Nanobody substitutions against a Lactiplantibacillus DUF2969 protein

The target is a DUF2969 domain-containing protein from Lactiplantibacillus.

Target sequence: MARKDKAISVTLNETKVNGQPVTEVLIGKQVIGQVTQVGERFEAEMVSDNQPFAHTKSFDESLQEILSAYHLHKG

Starting nanobody, numbered sequentially rather than by an antibody scheme: EVQLVESGGGVVQPGGSLRLSCAASGFTISNYDTYWYRQAAGIERELIAYISRSGSIRYVDSVKGRFTISRDNSENTMYLQMNSLRAEDTGLYYCARLDLVYNPGEGDLDVYYHWGQGTLVTVSS

Here is the predicted structure of the unmutated complex.
């Protein structure tokens, strides 16, 4: 039986950049990344990067990409 | 019920290889981001690699070029091929699955991990 542990709480903040909807992903008060919808797809970007690092079919997939990258410590 | 069972650990000489397995049950492994962590004595667990459900793969710098993560969807199993092992790779290796749980009425979410029991890797001469 797998052990289930709560790791973190995450806040989502919807905003706009150049008129395009963007969802910021926060841990505490720190923005760690963002998700942008482009057509029917979603793009994940870390706060320190200038380009998306993942393109996904759903918002949840992009969110998980950001959380996974955050936990990897950008290594 | 959700289960993750690691296997394949053992004792190996420096420069050797091991292949770890993470057998999943109670869920389809390719529908989730899944992770390999390790824990050396006296240290917190450290994420070393993951494979996302969309197929993205990432490694921490200390294992890049030596470790390879993969997934066999027909066996519902994730693997970690570990080559060129070093003494500092010694530790208890875990696989994990991430869950998102939305908080009703708040628009926020909690992140949970399901862990396996771990498999021990010892690299010693």

All structures and outcomes here come from computation, and none from experiment.

What happens when the binder's CDR3 takes p.Asp110Leu and p.Val111Trp together?

Result: The candidate ranks worse, and the starting design remains the incumbent. Binder Asp110 forms a salt bridge with target Lys6 and a hydrogen bond with Ser9, while binder Val111 pairs its backbone with target Ala7 and Ile8. The candidate cannot be placed reliably, so lost charge pairing and excess bulk are only possible causes.

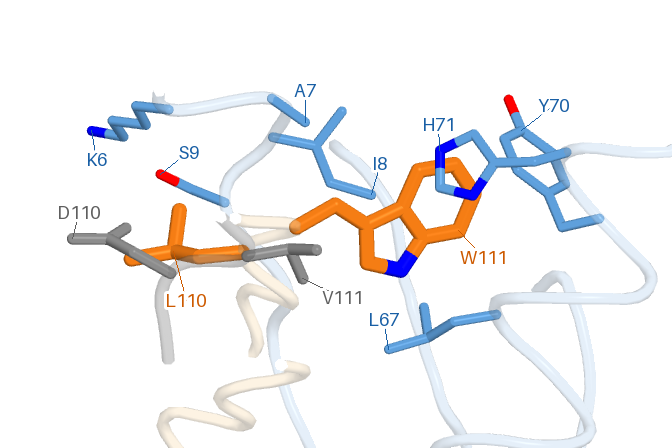
Substitutions p.Asp110Leu and p.Val111Trp are laid onto the incumbent's pose near target Lys6, Ile8 and Ser9, with old side chains gray, new ones orange and target residues blue. Each close-up shows one of several predicted models, with close polar atoms joined by dashes; a bond that most other predictions lack is treated as absent in the text.

How does p.Tyr59Arg in CDR2 fare alongside p.Asp110Ala in CDR3?

Result: The calculation disfavors the pair, and it is dropped. Binder Tyr59 only grazes target Leu72, whereas alanine at 110 removes the carboxylate that engages target Lys6 and Ser9. That loss may matter, but the pose is uncertain and neither substitution is isolated.

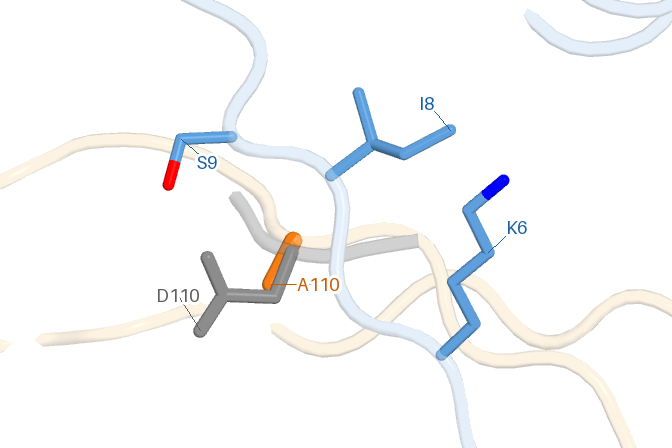
The p.Asp110Ala site is shown with target Lys6, Ile8 and Ser9.

What does p.Tyr113Leu do in CDR3?

Result: It ranks better and becomes the incumbent. Like tyrosine, leucine makes a backbone hydrogen bond with target Asp5 and rests against Ala7. Elsewhere, binder Val60 gains contact with target Leu72, but the unchanged local contacts do not explain the improvement.

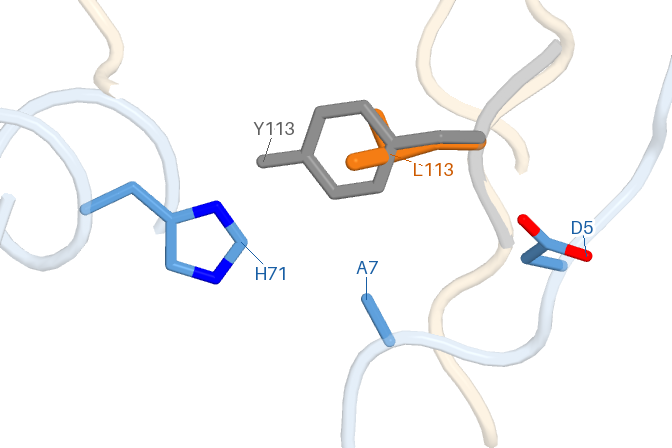
Target Asp5, Ala7 and His71 are drawn around p.Tyr113Leu.

What if the same position takes a charge, with p.Leu113Arg?

Result: The ranking is about level, so Leu113 stays. Arginine keeps the local contacts and adds a salt bridge to target Asp5. Losses elsewhere may offset this: binder Tyr50, Ser54 and Leu98 lose contacts with target Leu72, Glu65 and Gln64, respectively.

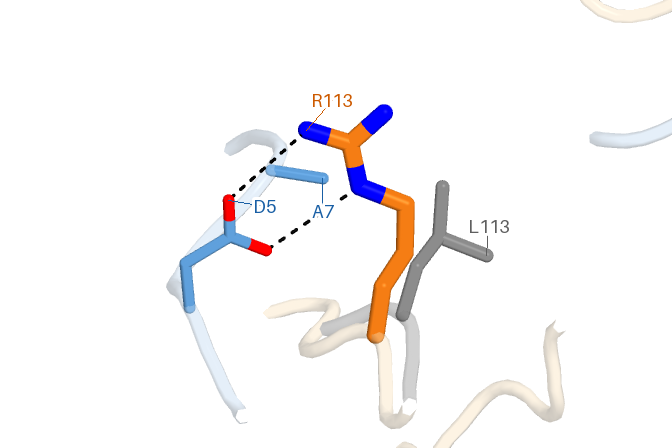
Here p.Leu113Arg appears beside target Asp5 and Ala7.

How does CDR3 respond to p.Asp108Thr?

Result: The modelled interface deteriorates, and the incumbent stands. Binder Asp108 lies against target Thr11 and hydrogen-bonds to it, while threonine merely brushes target Val10. The hydrogen bond from binder Tyr102 to target Asp60 also disappears. The carboxylate probably reaches a partner that the shorter, branched threonine cannot.

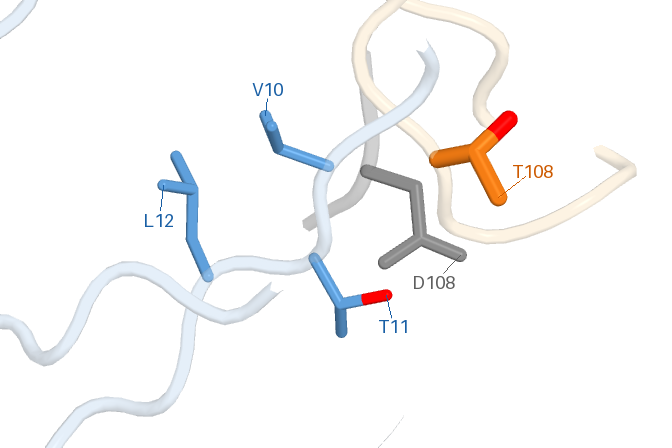
The close-up shows p.Asp108Thr with target Val10, Thr11 and Leu12.

What follows from p.Ser54Tyr in CDR2 plus p.Leu109Ile in CDR3?

Result: The predicted effect is negative, and neither is kept. Binder Ser54 hydrogen-bonds to target Glu65, whereas the bulky tyrosine only skims Glu61. Binder Arg53 trades its salt bridge with target Glu61 for a hydrogen bond to Gln64. In CDR3, Ile109 keeps the backbone bond to target Val10 but loses the packing there, and binder Asp108 loses its packing against target Thr11.

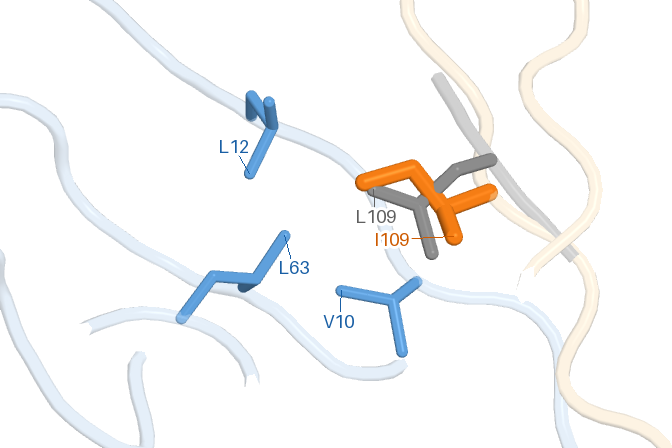
Target Val10, Leu12 and Leu63 frame p.Leu109Ile.

Where do p.Tyr102Ile and p.Tyr112Glu, both in CDR3, leave the design?

Result: It ranks far worse, and the incumbent is retained. Binder Tyr102 hydrogen-bonds to target Asp60, and binder Tyr112 lies across target Lys4, Asp5 and Lys6. Isoleucine has no hydroxyl, and glutamate lacks the ring's broad surface, however suitable its charge looks beside lysines. With no dependable structure for the candidate, both explanations are tentative.

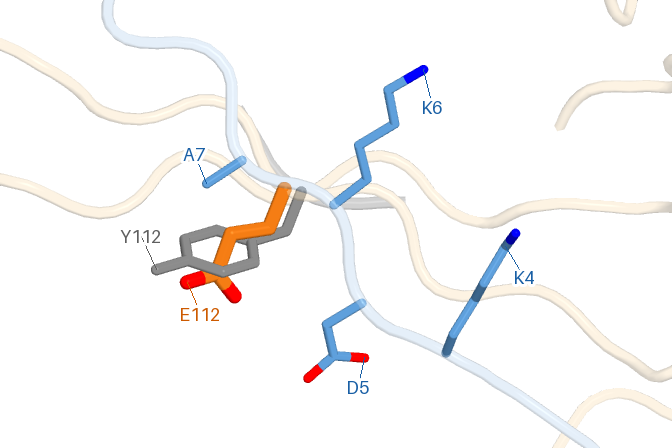
The p.Tyr112Glu site is drawn with target Lys4 through Ala7.

What happens when p.Ile29Leu in CDR1 accompanies p.Asp108Thr?

Result: This candidate is disfavored and set aside. Neither side chain at binder position 29 touches the target consistently. The hydrogen bonds to target Thr11 and Asp60 vanish, as with p.Asp108Thr alone, which suggests the same cause. Binder Leu109 also shifts its packing from target Leu12 to Leu63.

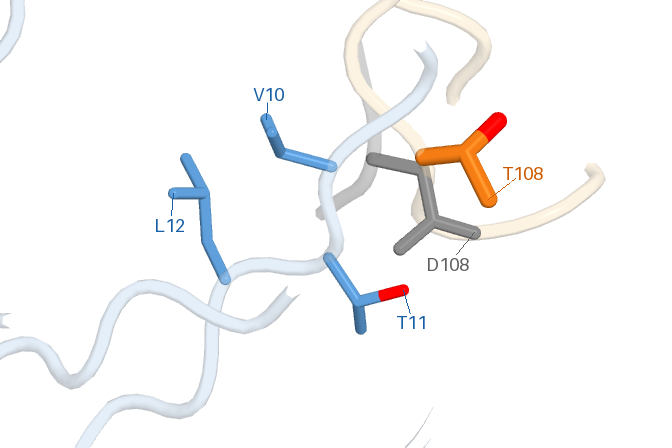
This candidate's p.Asp108Thr is shown near target Val10, Thr11 and Leu12.

Does p.Pro104Phe in CDR3 move the ranking?

Result: The predicted effect is neutral, and Pro104 stays. Neither proline nor phenylalanine makes lasting contact with the target, so the aromatic ring apparently finds nothing to cover.

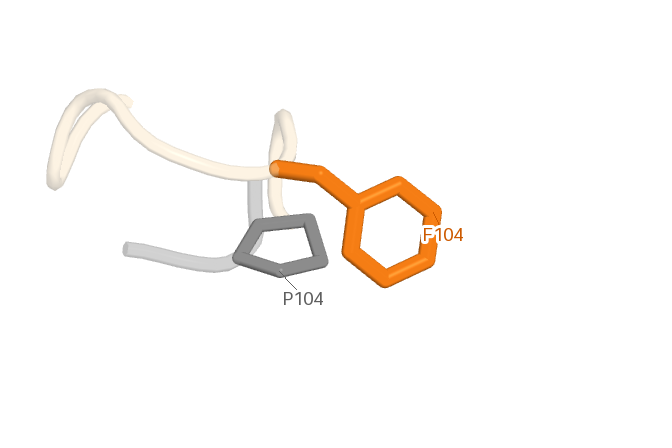
The view shows p.Pro104Phe, with no target residue near enough to draw.

What does p.Leu109Ile do on its own?

Result: It ranks about the same, leaving the incumbent in place. Both hydrophobic isomers make the backbone bond to target Val10 and nestle against Val10 and Leu12. The earlier setback with p.Ser54Tyr therefore more likely reflects the tyrosine, or the combination.

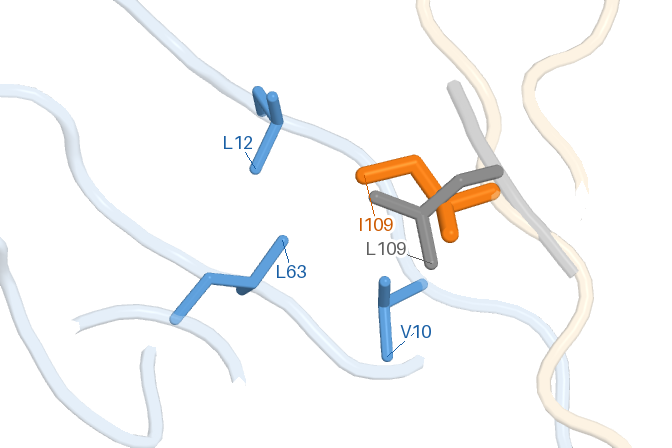
The single substitution p.Leu109Ile appears with target Val10, Leu12 and Leu63.

How do p.Ser52Asn in CDR2 and p.Val111Ile in CDR3 perform together?

Result: They rank worse and are not carried forward. Binder Asn52 preserves the hydrogen bond to target Glu65, and the larger Ile111 adds contact with target Leu67. Binder Arg58 gains a salt bridge to target Glu65, but binder Arg53 parts from target Glu61, and binder Asp33 loses its hydrogen bond to target Ser68. These losses may outweigh the gains.

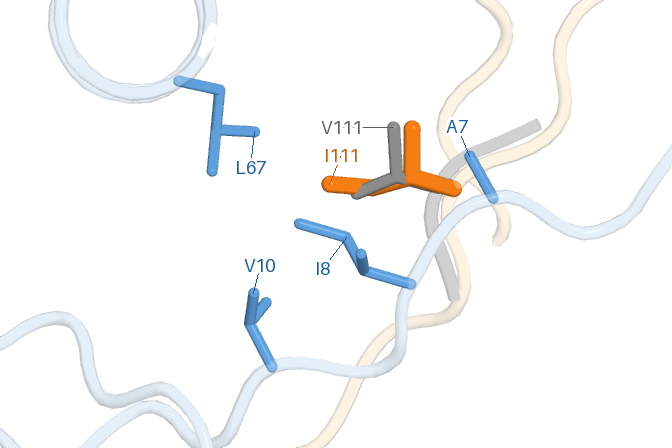
Target Ala7, Ile8, Val10 and Leu67 surround p.Val111Ile.

What is the effect of p.Ser54Arg in CDR2?

Result: The calculation disfavors it, so serine remains. Arginine makes only glancing contact with target His55 and Glu65. The hydrogen bonds from binder positions 52, 54 and 56 to target Glu65 all go, as does the contact of binder Asp33 with target Gln64. Like tyrosine, arginine seems too large to take over serine's role, despite its complementary charge.

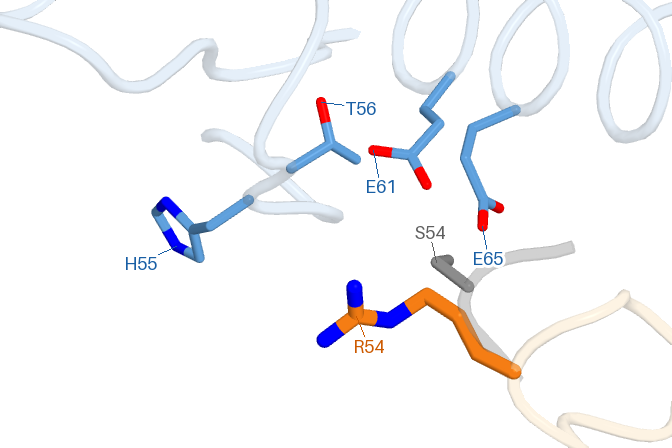
Here p.Ser54Arg is drawn with target His55, Thr56, Glu61 and Glu65.

What if CDR3 takes the polar substitution p.Val111Asn?

Result: The modelled interface deteriorates, and valine is kept. Asparagine hydrogen-bonds to target His71 and the Ile8 backbone and touches Leu67. However, it gives up valine's packing against target Ile8 and backbone bond with Ala7, while binder Leu98 leaves target Gln64. The new polar bonds probably do not repay the disturbed strand pairing.

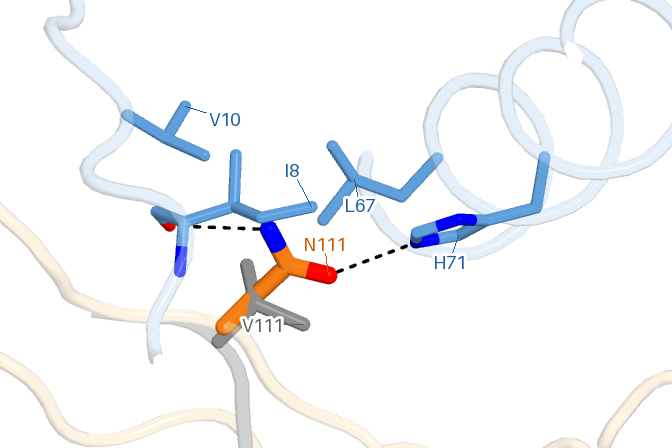
The p.Val111Asn site is shown among target Ile8, Val10, Leu67 and His71.

How does p.Ser52Arg in CDR2 combine with p.Gly107Trp in CDR3?

Result: The predicted effect is negative, and the incumbent holds. Binder Arg52 reaches target Phe53 and forms a salt bridge with Glu65, while binder Trp107 keeps the backbone bond to target Leu12 and adds contact with Glu14. Yet binder Ser54 and Ser56 lose their bonds to target Glu65, and binder Asp33 leaves target Gloss-facing contact at Gln64. The larger side chains may gain at their neighbors' expense.

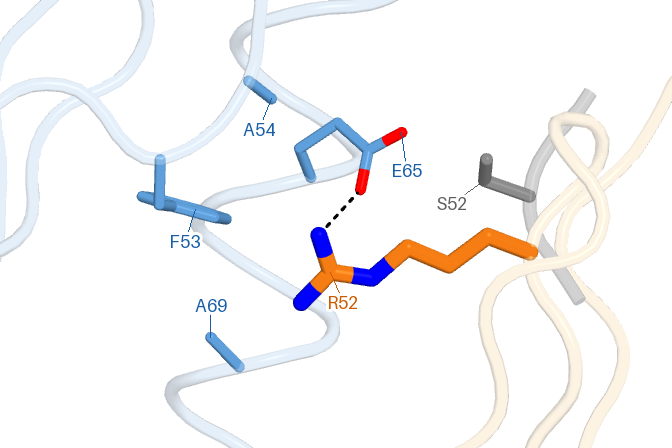
Target Phe53, Ala54, Glu65 and Ala69 are drawn around p.Ser52Arg.

What does p.Asp33Phe do in CDR1?

Result: The candidate ranks far better and takes over as incumbent. Aspartate touches target Gln64 and hydrogen-bonds to Ser68, whereas phenylalanine spreads over Glu61, Gln64 and Glu65 on the target helix. The ring plausibly covers their aliphatic stems while removing a negative charge from an acidic neighborhood. Target Glu65 exchanges its bonds with binder Ser52 and Ser54 for a hydrogen bond with Tyr50 and a salt bridge with Arg58. Binder Arg58 also bonds to the backbone of target Phe53, although binder Tyr35 loses packing against target Ser68.

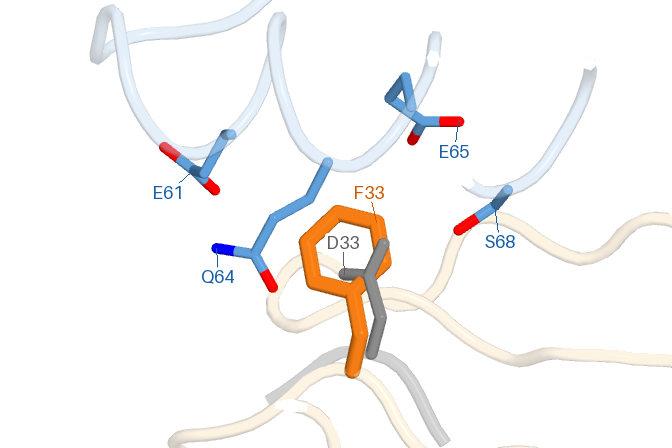
The close-up shows p.Asp33Phe with target Glu61, Gln64, Glu65 and Ser68.

What comes of p.Leu98Met and p.Leu113His, both in CDR3?

Result: The modelled interface improves, and both enter the incumbent. Binder Met98 keeps contact with target Gln64 and extends to Leu67. Binder His113 retains the backbone bond to target Asp5 but no longer rests on Ala7, and binder Trp115 loses a hydrogen bond to target Asp5. Methionine's flexible, hydrophobic reach is a plausible benefit, but neither substitution is tested alone.

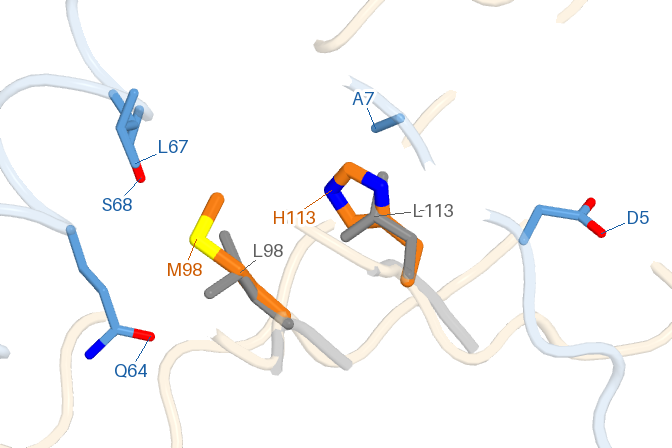
Both p.Leu98Met and p.Leu113His appear with target Asp5, Ala7, Gln64, Leu67 and Ser68.

How does p.Phe33Asp in CDR1 fare with p.Arg58Lys in CDR2?

Result: The calculation strongly disfavors the pair, and the incumbent stays. Binder Asp33 keeps contact with target Gln64 but not Glu61 or Glu65. Binder Lys58 scarcely reaches target Leu72 and loses arginine's bonds to Phe53 and Glu65, while binder Tyr50 also releases target Glu65. This agrees with the earlier benefit of Phe33, though lysine may share the blame.

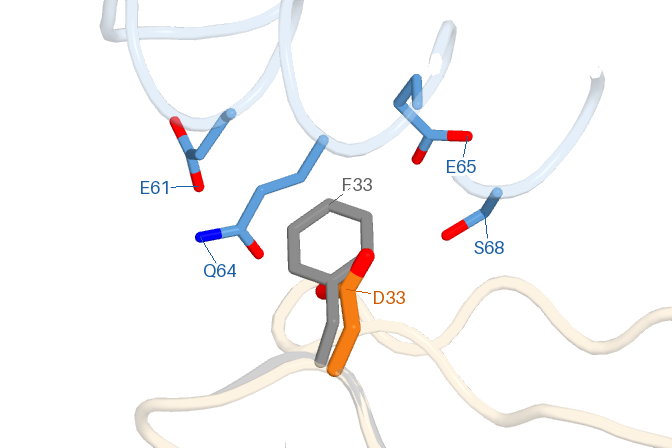
Target Glu61, Gln64, Glu65 and Ser68 are shown beside p.Phe33Asp.

The best design of the series carries p.Asp33Phe, p.Leu98Met and p.Tyr113His relative to the start. It ranks far better than the start, and its interface is predicted with confidence.

Final sequence: EVQLVESGGGVVQPGGSLRLSCAASGFTISNYFTYWYRQAAGIERELIAYISRSGSIRYVDSVKGRFTISRDNSENTMYLQMNSLRAEDTGLYYCARMDLVYNPGEGDLDVYHHWGQGTLVTVSS

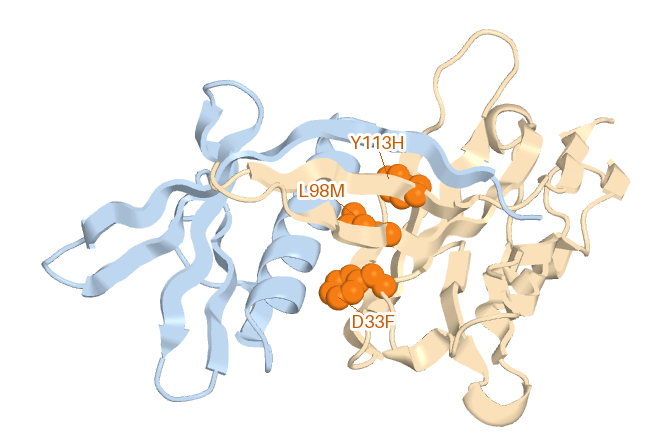
The whole final complex shows the target in pale blue and the binder in pale orange, with side chains that differ from the start as orange spheres.

The predictions favor a binder whose residues 107 to 115 pair backbone to backbone with the target's N-terminal strand. Along this stretch they favor Asp108 for target Thr11, leucine or isoleucine at 109 for target Val10 and Leu12, and a compact Val111 for target Ile8. Binder Asp110, Tyr112 and Tyr102, facing target Lys6, Lys4 and Asp60, also look worth keeping, though the evidence comes from paired substitutions. Binder position 113 accepts varied side chains while keeping its backbone bond.

Against the target helix, the clearest preference is for phenylalanine over aspartate at binder position 33. Around it, the favored model has binder Arg53 meeting target Glu61, binder Tyr50 and Arg58 meeting target Glu65, and binder Met98 reaching target Leu67. The calculations argue against bulky residues at binder position 54, threonine at 108 and asparagine at 111, and they suggest judging any new salt bridge or hydrogen bond by what it displaces.